Engineer: The target is a putative NAD(P)H nitroreductase, with this sequence: MDAQQLLLNRHSQPRLTEPGPNPDQLQLILQAALRAPDHAMLKPYEFVVAQEEGLNRLGEIFFESAQASGDSGESLARARLLPTRAPMVITVIAKVTEHPKVPPIEQHLTAGCALLQMQQMALALGLGGVWRSGNFARDNVVRDAFGLQQQDEIVGFLYLGTPVKATQPTTAKAITPYWRLL

The starting minibinder is: MSTIEFFLEDDILGGRLIYPSGSVLIIIRVLNDANLPDPAVIRRKARRQARVLRRFASPEGVADDDDDDDDDDD

This is the structural model for those sequences.
């Protein structure tokens, strides 16, 4: 895929099916994550790759989170099934290091860049993805399940698979509303 | 029962949880230069990964879990 087309056409693809990334594709996706700009080379990220039964276990964690929040019935069933809407989910965690020159915000941003790099590599490989976050990314049941410490953050859950619909050309956005001369 | 395996390849510390089905959940942490040569730091990070992997294990548990998790937090 042409590099300009990759960058200009990046979009979320929430409807995903089998197959997910094969082992060679997953390696490229993870290697792309390591290209994130990284002040002082702190490597402030951890990736948890779930597929198959791992998706069911992630669903159980989401169920526990929803249950602790007072959800019931269909809301609990929905929470349990969310990770199974794609054949692979990569949880991207910002692991913060105390550093005199690199504040936590820069480390969180590096982990976010790593996630974006993975989504872009997936698109380059003919896969699809969507970066989800929401309440589960901030919830203490979920944070504890992933072993987060005080300044760590779940940056997001990257859902990966084969897109159900063919990728449509992205309409170029007008940039005039978003910039001005000073 | 699920099993846990670890690997260290160059600066990559990885933990694998292998389910009875054969499917695998993987945690990947890249070590920075400050941490790479210190075996105690690597062991501590691996034990933290193990706690996470046990949380994701099926209800039957993990076959080779003979360590006390509380000792990893000192």
């Amino acid at each position: 895929m042409d590099a300009q087309q990759l960058l200009l056409n990046r979009h979320s693809q929430p409807r995903l099916t089998e197959p997910g990334p094969n082992p060679d594709q997953l390696q490229l996706i993870l290697q792309a994550a390591l290209r994130a700009p990284d002040h002082a080379m702190l490597k402030p990220y951890e990736f948890v790759v779930a597929q198959e039964e791992g998706l069911n276990r992630l669903g159980e964690i989401f169920f526990e989170s929803a249950q602790a929040s007072g959800d019931s019935g269909e809301s609990l069933a929905r929470a349990r099934l969310l990770p199974t809407r794609a054949p692979m989910v990569i949880t991207v965690i910002a692991k913060v290091t105390e550093h005199p020159k690199v504040p936590p915000i820069e480390q969180h941003l590096t982990a976010g860049c790593a996630l974006l790099q993975m989504q872009q590599m997936a698109l380059a490989l003919g896969l699809g993805g969507v970066w989800r976050s929401g309440n589960f990314a901030r919830d203490n049941v979920v944070r504890d399940a992933f072993g987060l410490q005080q300044q760590d953050e779940i940056v997001g859950f990257l859902y990966l698979g084969t897109p159900v619909k063919a990728t449509q050309p992205t309409t170029a956005k007008a940039i005039t509303p978003y910039w001005r001369l000073l | 029962m699920s099993t846990i395996e670890f690997f260290l390849e160059d600066d990559i510390l990885g933990g694998r949880l292998i389910y009875p089905s054969g499917s695998v959940l993987i945690i990947i942490r890249v070590l920075n230069d400050a941490n790479l040569p210190d075996p105690a730091v690597i062991r501590r990070k691996a034990r933290r990964q193990a706690r996470v992997l046990r949380r994701f294990a099926s209800p039957e548990g993990v076959a080779d879990d003979d360590d006390d998790d509380d000792d990893d937090d000192d």

Where do they meet?

Analyst: The binder's third strand pairs with the target strand running from Y45 to A50 and reaches the loop around target K43. The binder's second helix lies against a helical patch that includes target L58, I61 and F146. All structures and binding effects here are computed, not measured.

Engineer: The first round changes the binder from R to H at position 29 and R to Y at position 55. What happens?

Analyst: The pair is predicted to impair binding. Histidine loses R29's hydrogen bonds to the backbone of target K43 and Y45, probably for lack of reach. Y55 gains contact with target I61 and R57, but trades a salt bridge with target E64 for a hydrogen bond. Either loss could matter, and the start remains the best design so far.

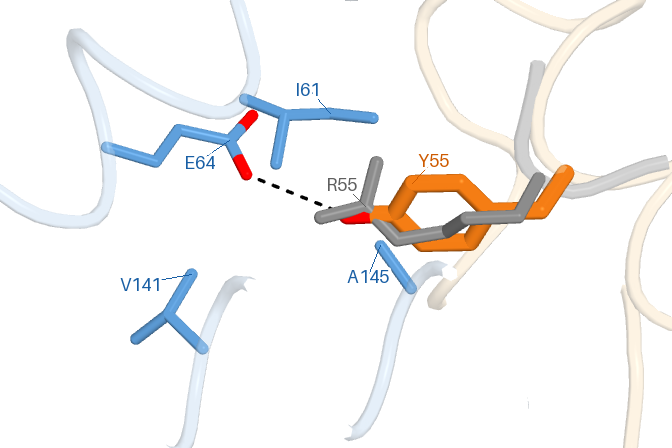
R to Y at position 55 beside target I61, E64 and A145, with old side chains gray, new ones orange and target residues blue. These views use one predicted model apiece and draw its polar contacts as dashes; only those that persist from model to model count as bonds in the text.

Engineer: What about V to I at position 30 with R to Q at position 55?

Analyst: That is predicted to diminish binding sharply, leaving no reliable bound structure. Binder V30 rests against target K43 and Y45, where isoleucine may be awkward, and neutral glutamine cannot form a salt bridge with target E64.

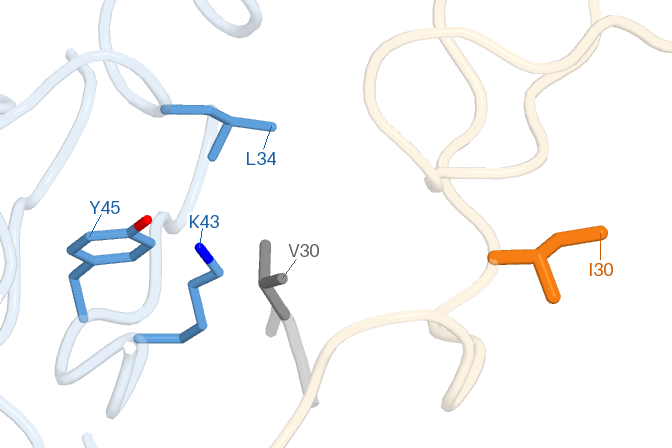
V to I at position 30, overlaid on the earlier pose near target L34, K43 and Y45.

Engineer: And L to F at position 25 with V to S at position 30?

Analyst: Predicted binding is greatly impaired, with no dependable placement for the binder. Its L25 lies over target V48 and A50, where a rigid ring might not fit. Serine would offer target Y45 less nonpolar surface than valine does.

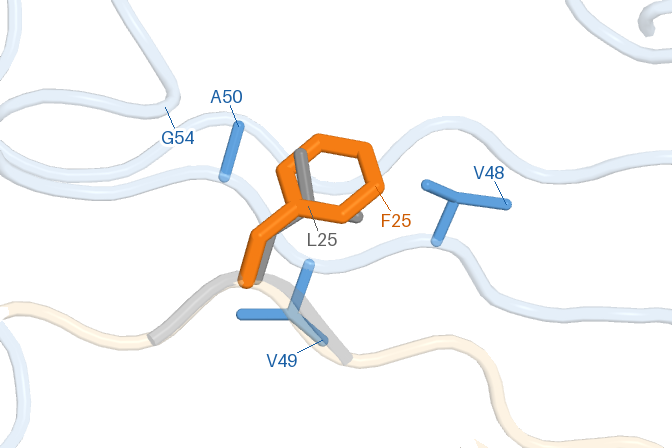
L to F at position 25 near target V48, V49 and A50.

Engineer: Next comes S to H at position 23 with R to W at position 55.

Analyst: These are predicted to impair binding severely, and the complex becomes uncertain. Binder S23 sits against target E52, so histidine could crowd it. Tryptophan adds bulk near target A145 while removing the charge that pairs with E64.

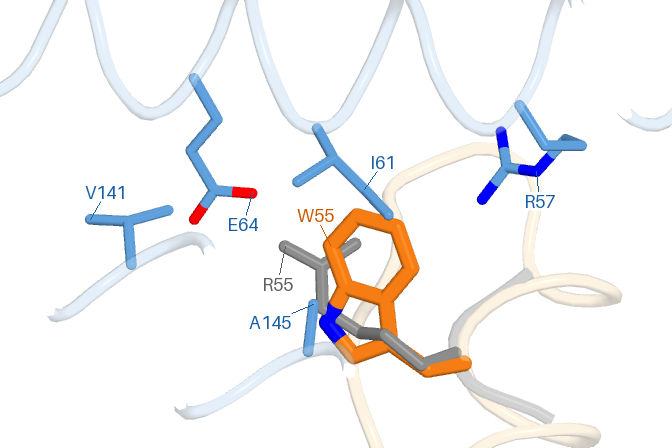
R to W at position 55 near target I61, E64 and A145.

Engineer: How about R to T at position 48 and F to Y at position 56?

Analyst: The model predicts heavily diminished binding and cannot settle on a pose. Binder R48 only grazes target Q149, whereas F56 nestles among target R57, L58, I61 and F146. Putting a hydroxyl into that largely oily pocket may be costly, though the mutations aren't tested separately.

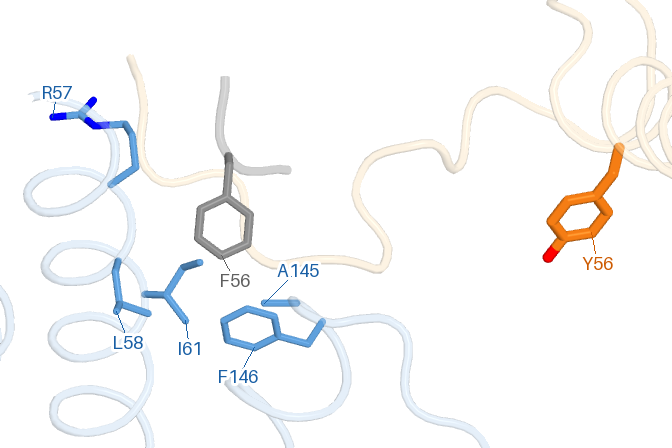
F to Y at position 56, overlaid on the earlier pose among target L58, I61 and F146.

Engineer: What does S to D at both positions 21 and 23 do?

Analyst: It is predicted to impair binding badly, with no trustworthy arrangement. Binder S21, in a loop, hydrogen-bonds to target E53, and S23 touches target E52. Aspartates would put negative charges beside those glutamates, so repulsion is a plausible cause.

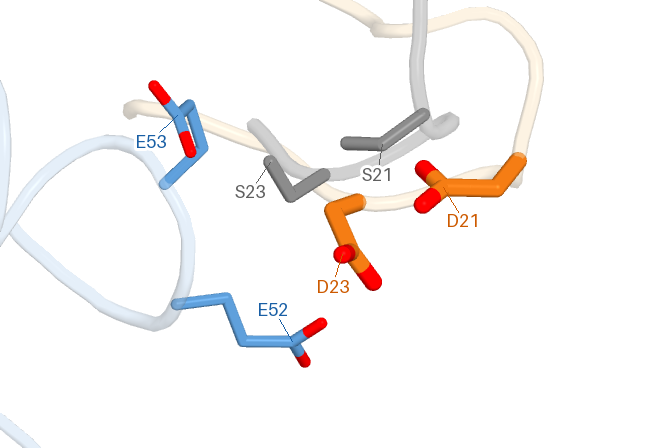
S to D at positions 21 and 23 beside target E52 and E53.

Engineer: And I to E at position 26 with I to F at position 28?

Analyst: Binding is predicted to diminish steeply, and the docking is unresolved. Binder I26 and I28 make backbone hydrogen bonds to target V49 and F47, respectively. Glutamate favors a strand less than isoleucine does, and phenylalanine may crowd target L30, so either could disturb the pairing.

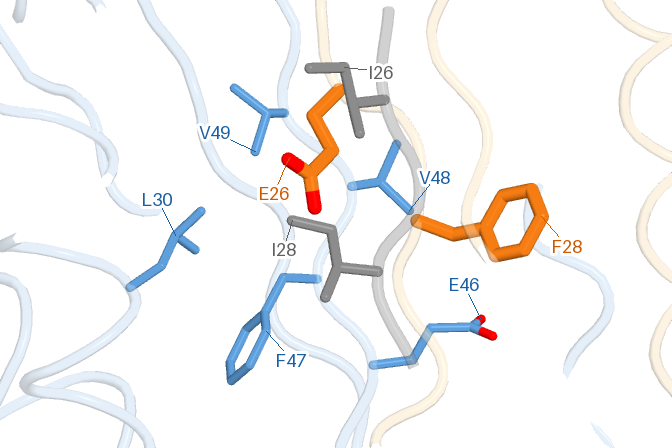
I to E at position 26 and I to F at position 28, overlaid on the earlier pose near target L30, F47 and V49.

Engineer: What comes of V to P at position 30 and N to T at position 32?

Analyst: This pair is predicted to improve binding. Proline keeps valine's contacts with target K43 and Y45, while T32, in the following loop, touches target K43 as well as L42. Binder F56 also gains a backbone hydrogen bond to target R57. Proline may steady the strand's end, but the credit can't be divided. Both mutations carry forward in the best design so far.

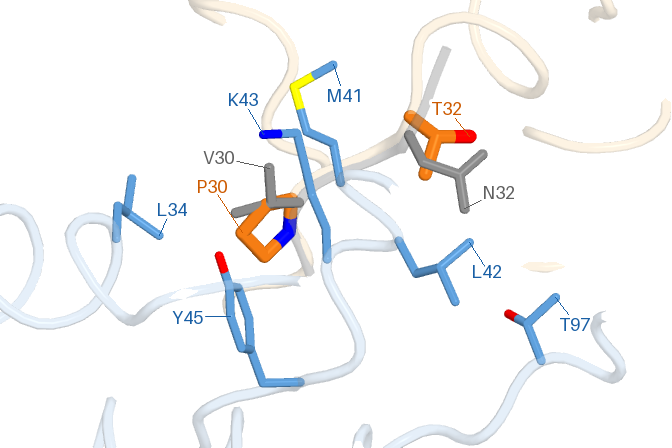
V to P at position 30 and N to T at position 32 near target L42, K43 and Y45.

Engineer: From there, what about R to K at position 29 and R to H at position 48?

Analyst: Together they are predicted to diminish binding greatly. K29 retains the hydrogen bonds to the backbone of target K43 and Y45, but loses arginine's contact with target E46 and K95. H48 removes a like charge near target K95, hydrogen-bonds to E46 and touches G147 instead of Q149. Arginine's broad, flat tip may matter at 29, although the contacts don't explain so large a drop.

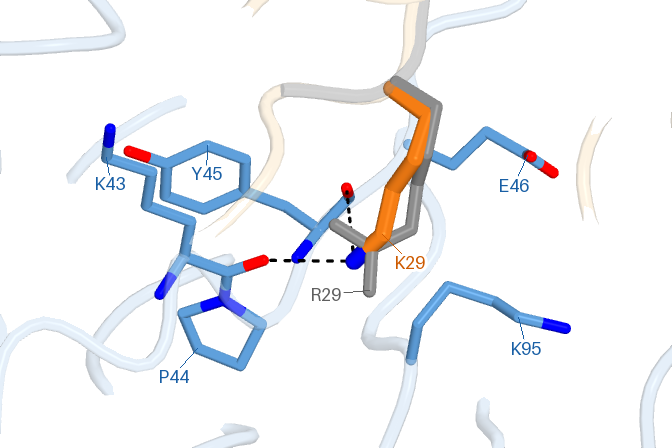
R to K at position 29 near target K43, Y45, E46 and K95.

Engineer: And I to V at position 26 with F to T at position 56?

Analyst: A major impairment of binding is predicted, without a credible complex. Valine should still permit backbone pairing with target V49. Threonine seems the likelier problem, being too small and polar to replace the ring against target L58, I61 and F146.

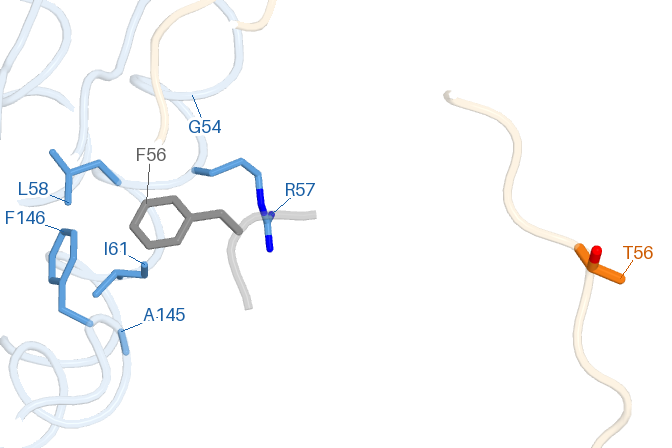
F to T at position 56, overlaid on the earlier pose among target L58, I61 and F146.

Engineer: How does P to E at position 30 fare with R to Y at position 55?

Analyst: It is predicted to impair binding drastically, leaving the binder's position unclear. The proline against target K43 and Y45 goes, as does the salt bridge to target E64. Y55 allows a bound structure in the first round, so tyrosine alone may not account for this.

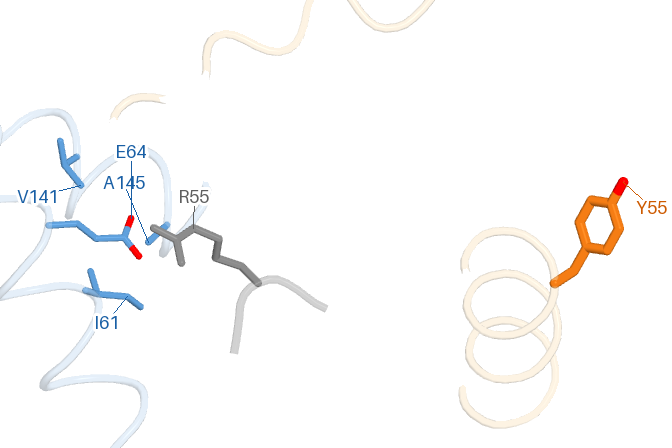
R to Y at position 55, overlaid on the earlier pose near target I61, E64 and A145.

Engineer: What about Y to Q at position 19 and L to F at position 31?

Analyst: Predicted binding is much diminished, and no convincing pose emerges. Binder Y19, on the second strand, covers target E53, G54 and R57. Glycine leaves room for a flat ring, which glutamine would probably fill poorly. Binder L31 only brushes target K43, so its part is unclear.

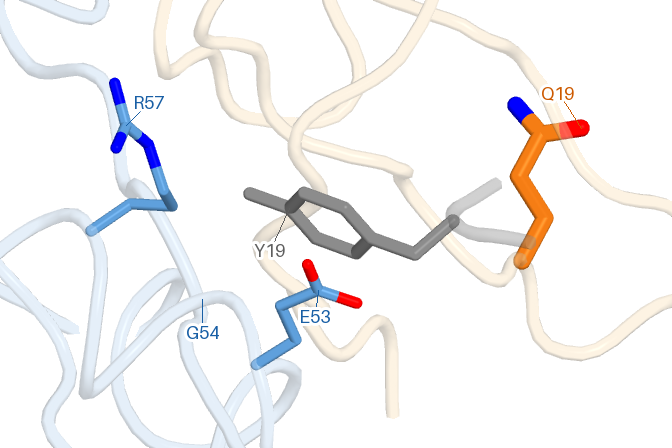
Y to Q at position 19, overlaid on the earlier pose near target E53, G54 and R57.

Engineer: Then R to G at position 29 with P to S at position 30?

Analyst: These are predicted to impair binding greatly, with no stable placement. Glycine removes the side chain that reaches the backbone of target K43 and Y45, and serine gives up proline's ring against those residues. Both could also loosen the binder strand.

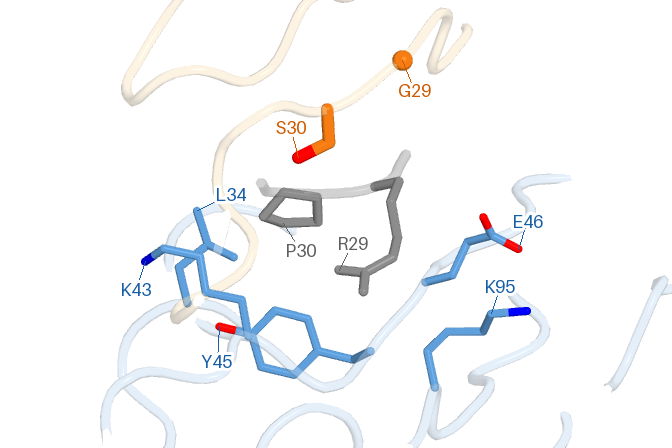
R to G at position 29 and P to S at position 30, overlaid on the earlier pose near target K43, Y45 and E46.

Engineer: And I to L at position 28 with P to A at position 37?

Analyst: The combination is predicted to boost binding. Binder L28 keeps the backbone pairing with target F47, while its side chain touches target L30 rather than F47. Position 37 has no lasting target contact either way, but alanine may suit the binder's first helix better. Either could contribute, and both join the best design so far.

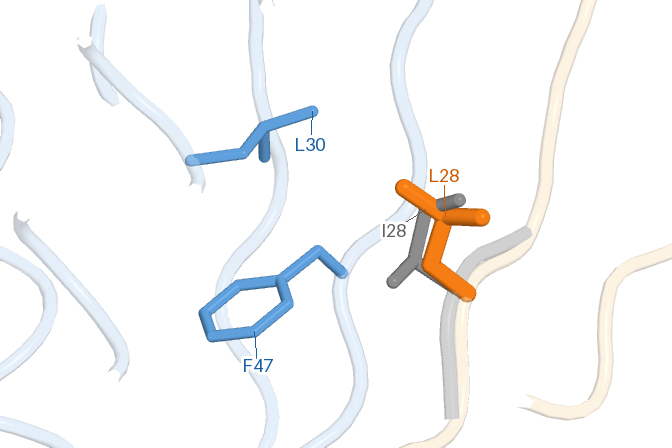
I to L at position 28 beside target L30 and F47.

Engineer: What follows from L to I at position 25 and L to R at position 28?

Analyst: Binding is predicted to diminish sharply, with the pose left in doubt. Arginine would bring a charge against nonpolar target L30, a likely penalty. Isoleucine branches closer to the backbone and may also sit differently over target V48 and A50.

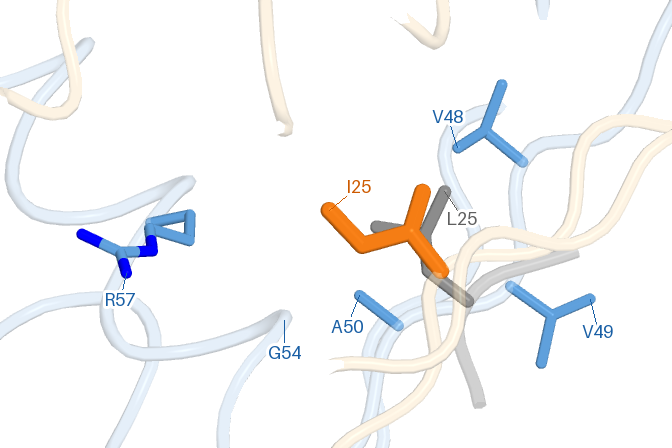
L to I at position 25, overlaid on the earlier pose near target V48, V49 and A50.

Engineer: How about V to A at position 24 and A to R at position 46?

Analyst: That is predicted to impair binding severely, yielding no reliable complex. Binder V24 only skims target V49 and Q51, and binder A46, in the second helix, has no consistent target contact. The interface doesn't explain this, though the binder's own fold might suffer.

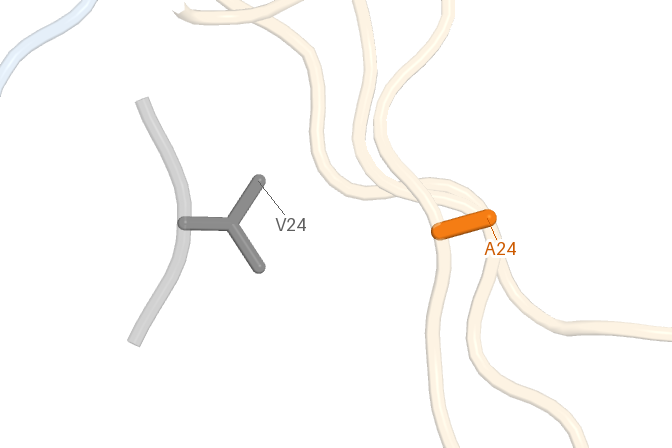
V to A at position 24, overlaid on the earlier pose, with no target residue close enough to draw.

Engineer: And L to R at position 25 with L to W at position 28?

Analyst: The prediction is greatly diminished binding, without a dependable pose. Arginine would place a charge over nonpolar target V48 and A50, and tryptophan may be too large beside target L30. Both sites seem to prefer medium-sized aliphatic side chains.

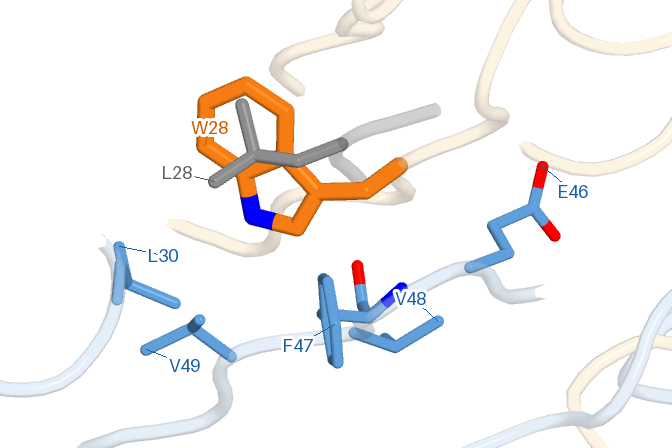
L to W at position 28, overlaid on the earlier pose near target L30 and F47.

Engineer: What about P to E at position 30 with V to I at position 52?

Analyst: This is predicted to impair binding, despite new contacts. Binder E30 forms a salt bridge with target K43 and a hydrogen bond to Y45, but loses proline's nonpolar contact with Y45 and F47. Binder I52 touches target G147 as well as F146, and binder R48 leaves target Q149 for a salt bridge with E46. The polar gains may not repay the lost packing, so neither mutation is kept.

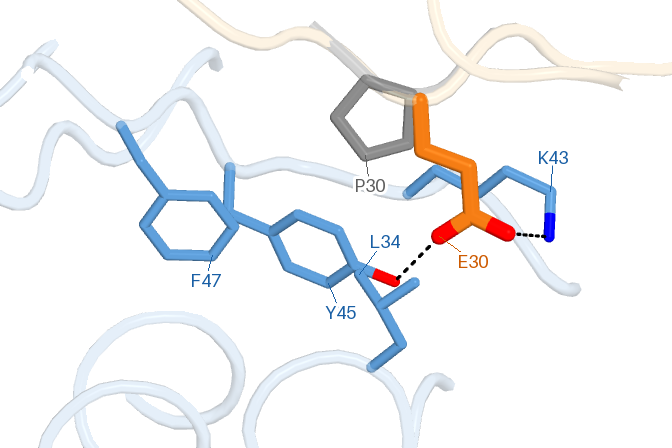
P to E at position 30 near target K43, Y45 and F47.

Engineer: Which design comes out best overall?

Analyst: The one with V to P at position 30, N to T at position 32, I to L at position 28 and P to A at position 37. It is predicted to improve binding greatly over the start, with a confidently modelled interface: MSTIEFFLEDDILGGRLIYPSGSVLIILRPLTDANLADPAVIRRKARRQARVLRRFASPEGVADDDDDDDDDDD

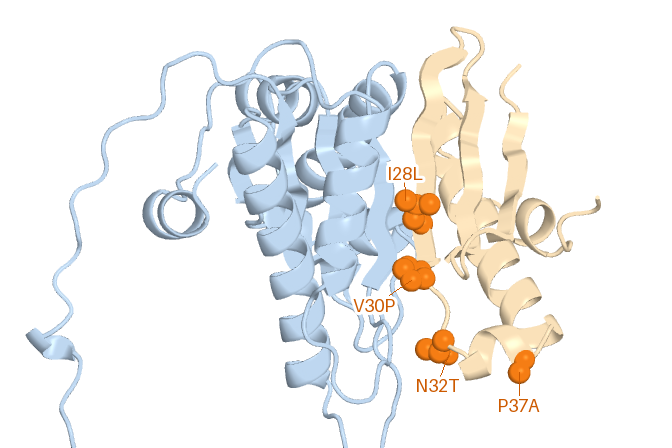
The whole final complex, target pale blue and binder pale orange, with side chains that differ from the start as orange spheres.

Engineer: So what does this target want from a binder?

Analyst: Mutations come in pairs, so individual preferences are inferences. The predictions favor a strand whose positions 26 and 28 pair with target V49 and F47, with leucines at 25 and 28 covering nonpolar surface. They favor arginine at 29 reaching the target backbone, followed by proline at 30 and threonine at 32 around target K43.

On the binder helix, they favor valine at 52 against target F146, phenylalanine at 56 in the oily pocket, and arginine at 55 facing target E64. Tyrosine at 19 covers target G54, while small, neutral serines at 21 and 23 suit the neighboring target glutamates.

The predictions argue against acids beside those glutamates, charges or large rings at 25 and 28, and polar replacements at 30 or 56, even where a substitution adds a salt bridge.